The target was a nucleotidyltransferase domain-containing protein, possibly represented here by a single domain, and the binder was a nanobody (VHH).

Target sequence: MDKHLSKTDCFSGYPKEISDIVSKLKEFYKPEMVILFGSWARGDYSEGSDVDFLIVKRTKRRPLWRRVDVRRIVGTDIPMDVVVYTPREFEELQKSGSAFLKDVLKEGKILYEKG

Starting nanobody sequence: QVQLVESGGGPVEAGGSLRLSCAASGRTEEIRSMAWFRQAPGKEREFLSVLRWFNGATSIADSVKGRFTMSRDPAKITVYLQMNGLKPEDTAVYYCAALTIFGFSGLRDEEKYDDWGQGTQVTVSS

Structure prediction before any mutation:
Amino acid sequence: MDKHLSKTDCFSGYPKEISDIVSKLKEFYKPEMVILFGSWARGDYSEGSDVDFLIVKRTKRRPLWRRVDVRRIVGTDIPMDVVVYTPREFEELQKSGSAFLKDVLKEGKILYEKG
Amino acid sequence: QVQLVESGGGPVEAGGSLRLSCAASGRTEEIRSMAWFRQAPGKEREFLSVLRWFNGATSIADSVKGRFTMSRDPAKITVYLQMNGLKPEDTAVYYCAALTIFGFSGLRDEEKYDDWGQGTQVTVSS
């Protein structure tokens, strides 16, 4: 099965592979927020581009292990980069003017926010 | 910078209803949450409700739960406070506030919010 996502799918909404990832995160990881960013969020991705996620999650896990937790839950073959912040870390980075986070919030698409 | 303008206040008899509006302008794409507070004469500013902009989810203070409801119109970039069963104790200046970062705690604290309206007076007569 072809695991990459097409640009046509992005323009008509979230591709099935991305929505499947978000559904698993909602059900099994229970984050506060999931943001898609990078080329997939901009709509200028190419075949084989990584899907970039920023996740806000209440956790005491060290940053390295958060990526492992996410990858185990999602269990996908799709190339994926993940950054996970706690709510406190995410707020502090917003206040401090992190260049990375400014770019993510400018171009990113919020796929999930806990209600 | 987000500019906020409250409206819909005024005199009302006890048991009555009012709907307040807060229209946002300026850099409205930066809004992440909007909140209602009030300040009665001689009292500190009191949290009433907050709405998260992306999904419209609301939280309301226990003191007004069941009587007050917060909602929004995304097309007008406006939030509302529907106030039913008004009491003389609800007499206050009502303020709208906006938060332009994603916040996950302290949303009930007035210090969290940097952008404020000028307020609208609600006076409930007995």

The site on the target took in helical residues (Pro87, Phe90, Glu91, Gln94, Lys95 and Leu105), strand residues (Glu32, Met33, Val56, Ile110 and Glu113) and loop residues (Arg58, Lys114 and Gly115). The nanobody's CDR3 loop lay against the helices and neighbouring strands, while CDR2 reached the end of the target chain. Residues were numbered sequentially along each chain, without an antibody numbering scheme. Every structure, and every gain, loss or lack of effect described here, was estimated by computation and not measured. Each trial changed a nanobody residue in the current lead, initially the starting sequence, and was compared with that lead.

The first trial, Phe104Asp in CDR3, ranked far worse. The phenylalanine had rested against the target's Glu32, Met33, Val56, Pro87 and Phe90, with its backbone hydrogen-bonded to Arg58 and Glu91. The aspartate variant could not be placed on the target reliably. A short, charged side chain was probably a poor substitute for a ring covering so much nonpolar surface.

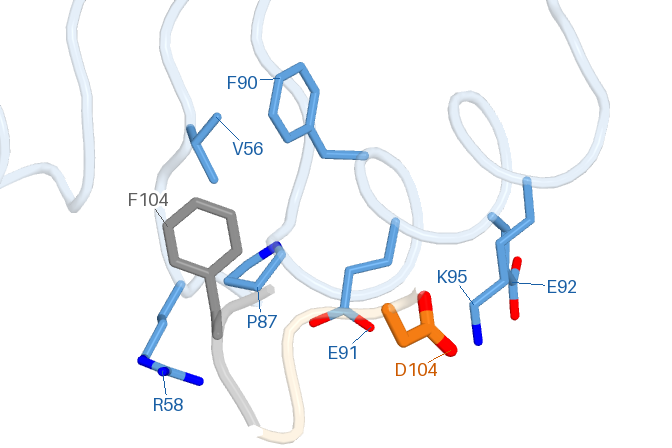
Phe104Asp laid onto the earlier pose near target Val56, Arg58, Pro87 and Phe90, with the old side chain gray, the new one orange and target residues blue. Throughout, dashed lines are the polar contacts of just the one model drawn; some don't hold up in repeat predictions, and the text doesn't count them.

Phe54Ile, in CDR2, was predicted to impair binding. Where the ring had lain against the target's Ile110 and Glu113, isoleucine only grazed Glu113, and the nanobody's Ala57 lost its contact with target Gly115. The branched side chain seemed to fit this spot less well, even though it kept the position hydrophobic.

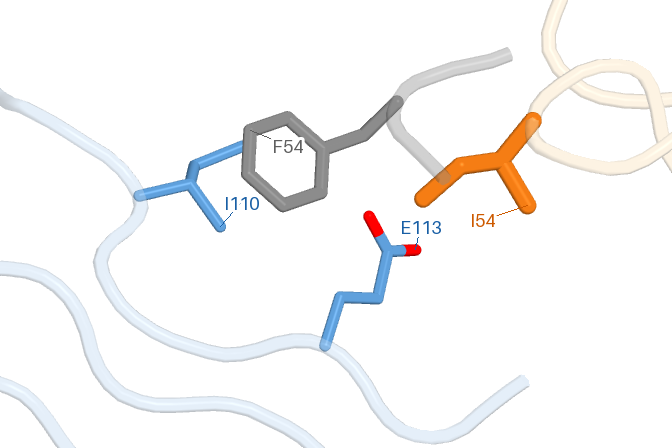
Phe54Ile beside target Ile110 and Glu113.

With Ser105Asp in CDR3, predicted affinity rose. Serine had made a backbone hydrogen bond to the target's Glu91, whereas aspartate formed a salt bridge with target Arg58. The backbone bond from nanobody Phe104 to Arg58 dropped out of this model, though it reappeared in later ones. Pairing a carboxylate with the arginine at the edge of the hydrophobic patch was the likely benefit. This variant became the current lead.

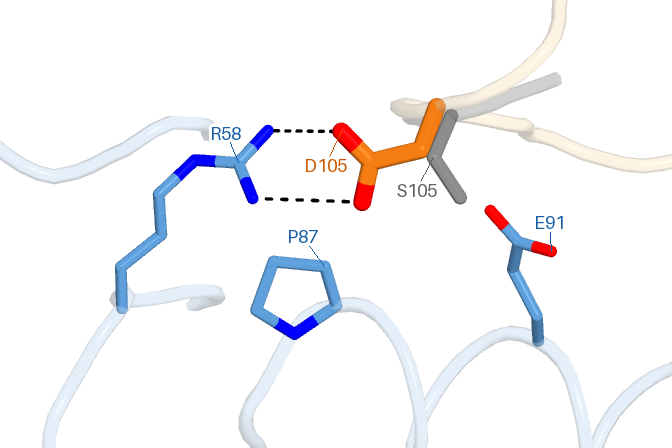
Ser105Asp with target Arg58, Pro87 and Glu91.

Phe54Asn ranked better and was carried forward alongside Asp105. Asparagine kept the contact with the target's Ile110 but gave up the ring's packing against Glu113. The contacts alone did not explain the gain, although a small, neutral amide might suit a position next to a glutamate. In later models of the current lead, Asn54 did hydrogen-bond to Glu113.

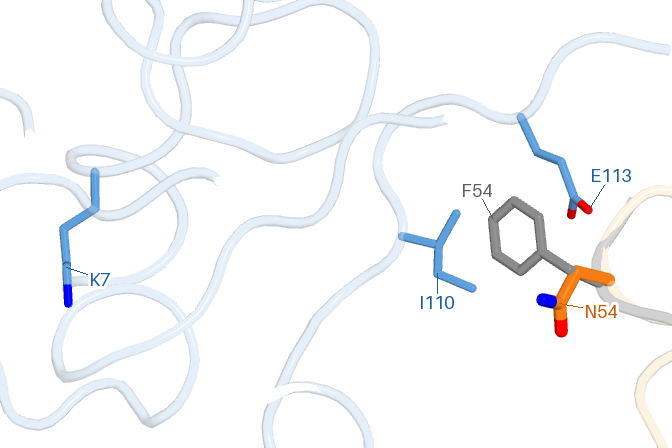
Phe54Asn near target Ile110 and Glu113.

Arg52Lys, also in CDR2, was predicted to be advantageous. In the current lead, the arginine had formed a salt bridge with the target's Glu113. Lysine instead donated a hydrogen bond to the backbone of target Lys114. Since both side chains were positive, the difference probably lay in shape and reach, with the slimmer lysine better placed to meet the target's main chain. The current lead now carried Arg52Lys/Phe54Asn/Ser105Asp.

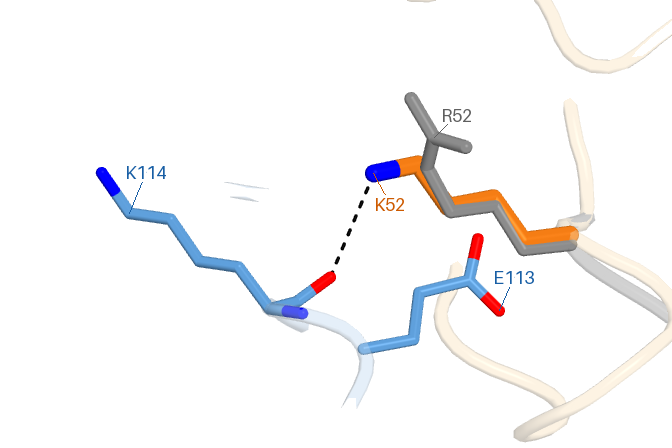
Arg52Lys with target Glu113 and Lys114.

Predicted affinity fell with Gly103Glu in CDR3. Glycine had made only glancing contact with the target's Glu91, and the new glutamate put a negative charge close to it. The salt bridge from nanobody Lys112 to Glu91 disappeared, as did the packing of nanobody Ile101 on target Gln94. Repulsion between the acids was a plausible cause, though replacing glycine might also have constrained the loop.

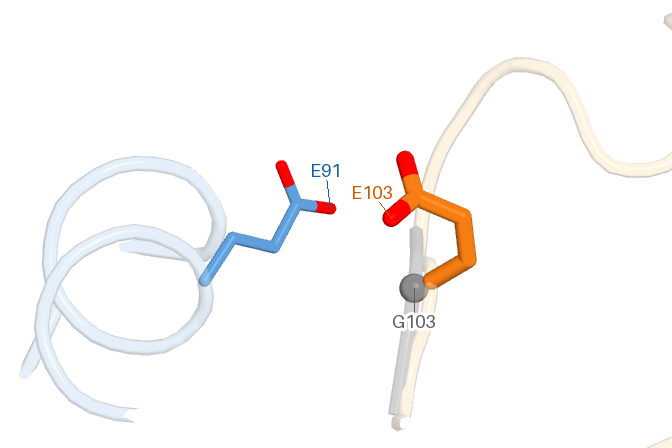
Gly103Glu next to target Glu91.

Ala57Leu in CDR2 was predicted to be severely damaging. Alanine had sat against Gly115, the last residue of the target sequence, and with leucine no dependable binding pose emerged. The result suggested that this close approach left room for a methyl group but not for a larger, branched side chain.

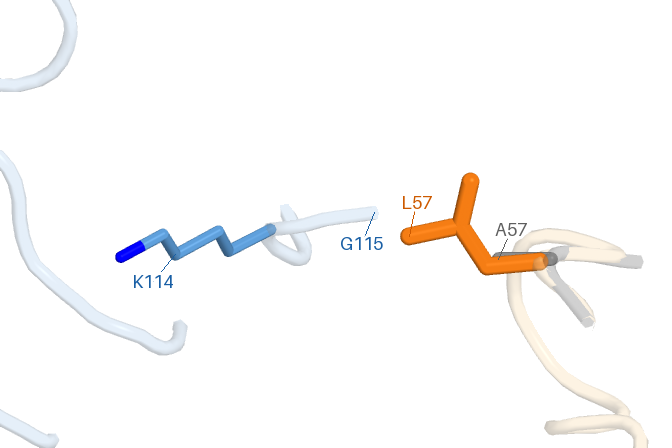
Ala57Leu laid onto the earlier pose beside target Lys114 and Gly115.

Phe104Arg ranked far below the current lead. The ring had covered the patch around the target's Met33, Val56, Pro87 and Phe90, and by this stage also touched Glu91. Arginine gave no trustworthy placement of the nanobody, despite the nearby target acids Glu32 and Glu91 that might have offered it partners. With both charges having fared badly here, the position appeared to depend on nonpolar packing.

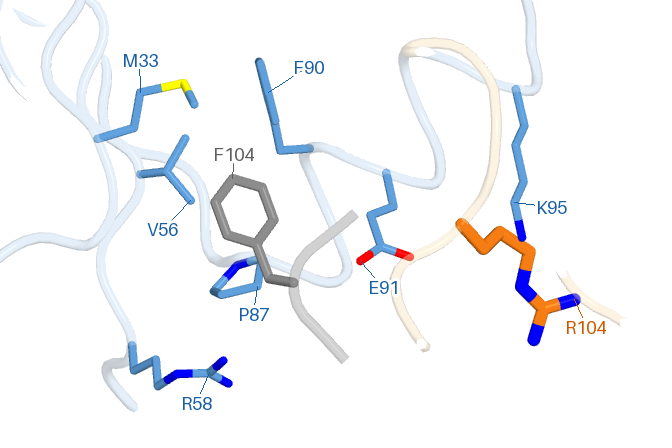
Phe104Arg laid onto the earlier pose among target Met33, Val56, Arg58, Pro87, Phe90 and Glu91.

Phe102Tyr in CDR3 was predicted to impair binding. Tyrosine kept the same contacts as phenylalanine, lying among the target's Met33, Phe90, Gln94, Leu105 and Ile110 with a backbone hydrogen bond to Gln94. The contacts therefore did not account for the drop. One possibility was the cost of putting a hydroxyl into mostly nonpolar surroundings without a hydrogen-bond partner.

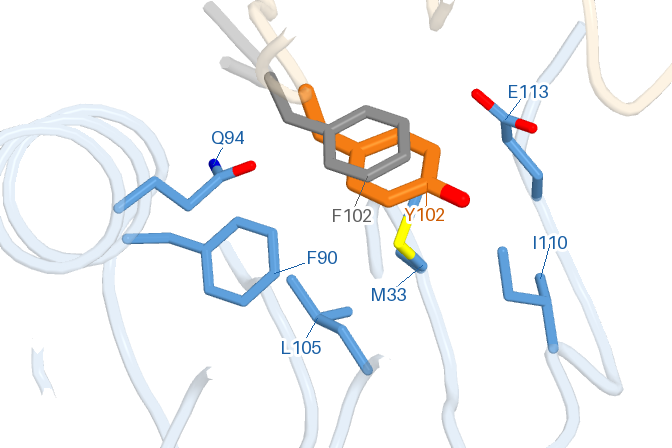
Phe102Tyr among target Met33, Phe90, Gln94, Leu105 and Ile110.

Asn55Thr, in CDR2, ranked worse. Asparagine had hydrogen-bonded to the backbone of the target's Glu113, while threonine merely rested against that residue. Its nanobody neighbours were affected too, with Lys52 losing its bond to the target Lys114 backbone and Asn54 its contact with Ile110. The amide seemed to help position this whole stretch of the loop, a role that the shorter hydroxyl side chain did not fill.

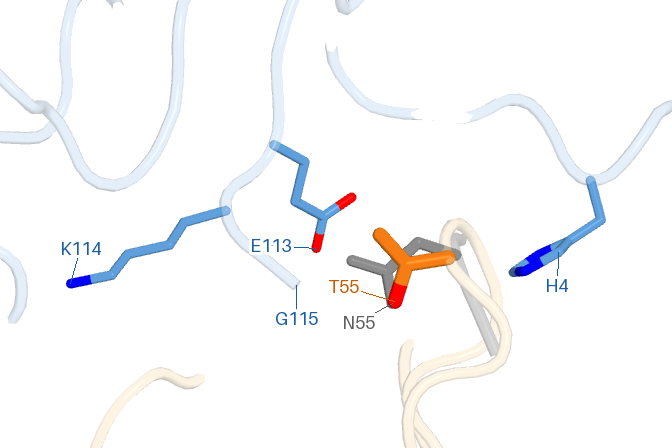
Asn55Thr near target Glu113, Lys114 and Gly115.

Predicted affinity fell sharply with Asn55Gly. The hydrogen bond to the target's Glu113 backbone was gone, glycine made no consistent contact in its place, and nanobody Asn54 again came away from target Ile110. Threonine had at least touched the target, which might explain its smaller penalty, and glycine might also have loosened the loop. Both variants pointed to the value of the asparagine's hydrogen bond.

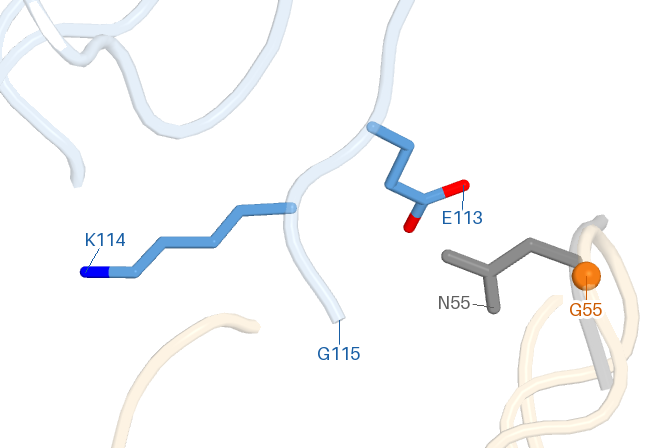
Asn55Gly beside target Glu113, Lys114 and Gly115.

Phe104Leu was predicted to impair binding greatly. Leucine still reached the target's Met33, Val56 and Pro87, but the contacts with Glu32, Phe90 and Glu91 were lost, along with the backbone bonds to Arg58 and Glu91. Over in CDR2, Ala57 no longer touched target Gly115. Taken with the aspartate and arginine results, this suggested that hydrophobicity alone was not enough and that the broad, flat ring was needed to span the patch and seat the backbone.

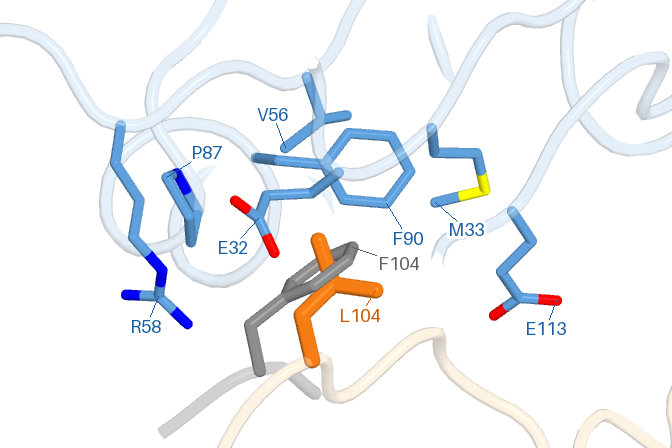
Phe104Leu with target Glu32, Met33, Val56, Arg58, Pro87 and Phe90.

Asn54Arg ranked far worse. Asparagine had touched the target's Ile110 and hydrogen-bonded to Glu113. Arginine kept the Ile110 contact and made a salt bridge with Glu113, but nanobody Asn55 lost its bond to the Glu113 backbone. The long side chain might have gained its charge pair at the expense of the loop's fit. As at position 52, an arginine paired with Glu113 was the less favored option.

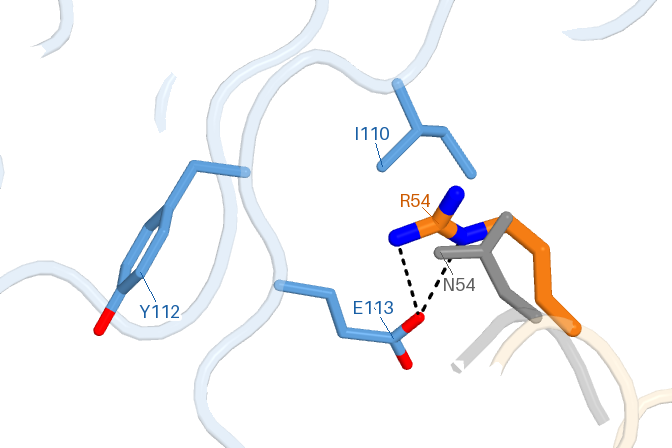
Asn54Arg near target Ile110, Tyr112 and Glu113.

Lys112His in CDR3 was predicted to be strongly damaging. Lysine had formed a salt bridge with the target's Glu91, despite lying near the like charge of target Lys95. Histidine, shorter and mostly uncharged at neutral pH, only brushed Lys95, and the nanobody shifted on the target. The salt bridge had probably helped to hold the orientation, and was worth more than any relief from repulsion.

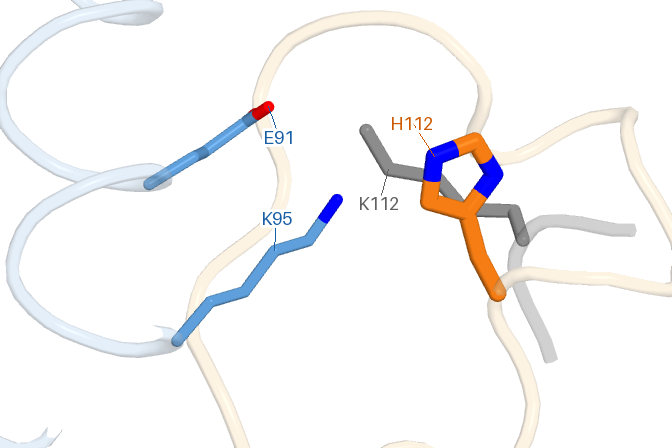
Lys112His with target Glu91 and Lys95.

Phe102Gln lowered predicted affinity by a wide margin. The phenylalanine had been nestled among the target's Met33, Phe90, Gln94, Leu105 and Ile110, and the glutamine variant yielded no reliable complex. A flexible, polar side chain presumably could not replace the ring in this largely hydrophobic pocket, in keeping with the milder penalty for adding a hydroxyl.

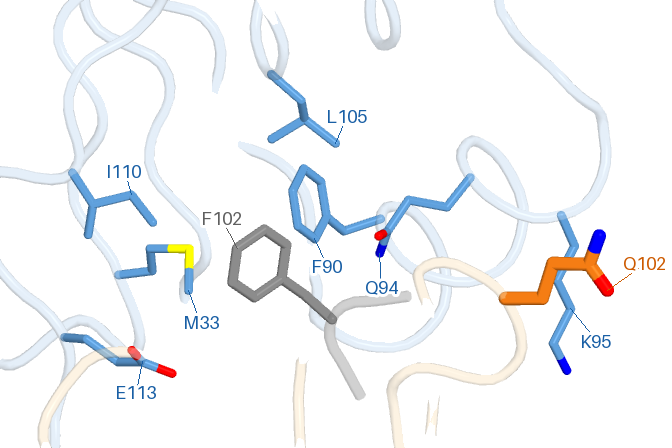
Phe102Gln laid onto the earlier pose among target Met33, Phe90, Gln94, Leu105 and Ile110.

Phe102Val also ranked far below the current lead. The pose moved, and valine touched the target's Phe37 in place of the pocket that the ring had filled. Nanobody Lys52, Asn55 and Phe104 lost their hydrogen bonds to target Lys114, Glu113 and Arg58, respectively. Valine was nonpolar but apparently too small to anchor the loop, and the disruption extended to CDR2.

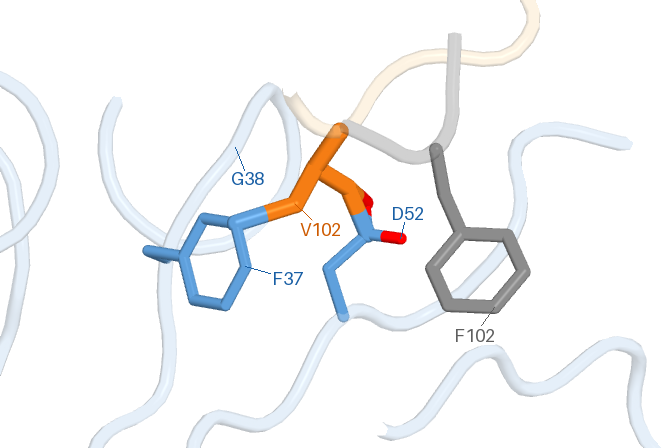
Phe102Val with the old binder laid onto the new pose, near target Phe37, Gly38 and Asp52.

Asn54Trp was predicted to impair binding. Tryptophan retained the contact with the target's Ile110 and a hydrogen bond to Glu113, and added packing on Glu113. Elsewhere on the nanobody, Lys52 gained a salt bridge and Asn55 a hydrogen bond to Glu113, and Ile101 touched target Glu91. However, Lys52 and Asn55 both lost their bonds to the target backbone, and Ala57 left Gly115. The bulky ring seemed to have displaced CDR2 from the target's main chain, and the new contacts did not compensate.

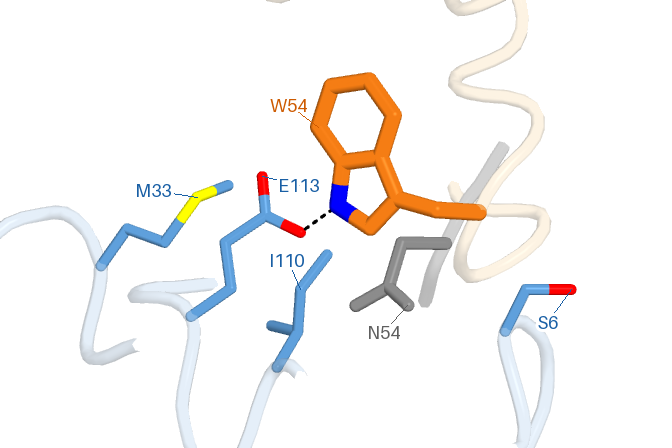
Asn54Trp near target Met33, Ile110 and Glu113.

The best design overall was Arg52Lys/Phe54Asn/Ser105Asp. It ranked far better than the starting nanobody, and its interface was predicted with confidence.

Final nanobody sequence: QVQLVESGGGPVEAGGSLRLSCAASGRTEEIRSMAWFRQAPGKEREFLSVLKWNNGATSIADSVKGRFTMSRDPAKITVYLQMNGLKPEDTAVYYCAALTIFGFDGLRDEEKYDDWGQGTQVTVSS

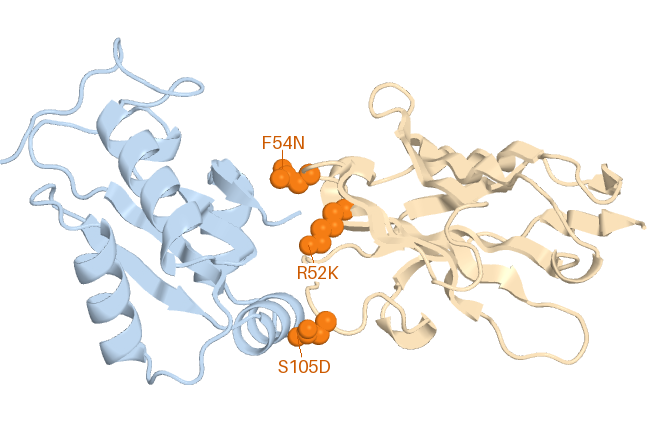
The whole final complex, with the target pale blue, the nanobody pale orange and the side chains changed by Arg52Lys/Phe54Asn/Ser105Asp shown as orange spheres.

The predictions favored a binder anchored by two CDR3 phenylalanines, Phe102 in the target pocket lined by Met33, Phe90, Leu105 and Ile110, and Phe104 across target Met33, Val56, Pro87 and Phe90. Smaller, polar or charged replacements ranked far worse, and even tyrosine at 102 carried a cost. Around these rings, the models preferred matched charges, with nanobody Asp105 facing target Arg58 and nanobody Lys112 facing target Glu91. Each pair was favored despite a like charge nearby, whereas an acid at nanobody position 103, beside Glu91, was better avoided.

In CDR2, the predictions favored a close fit to the target's main chain, with Lys52 and Asn55 bonding to the backbones of Lys114 and Glu113, and a small Ala57 against Gly115. Position 54 did best with a compact, neutral amide beside target Ile110 and Glu113. The things to avoid were bulk at 54 or 57, loss of the amide at 55, and salt bridges to Glu113 made at the expense of those backbone hydrogen bonds.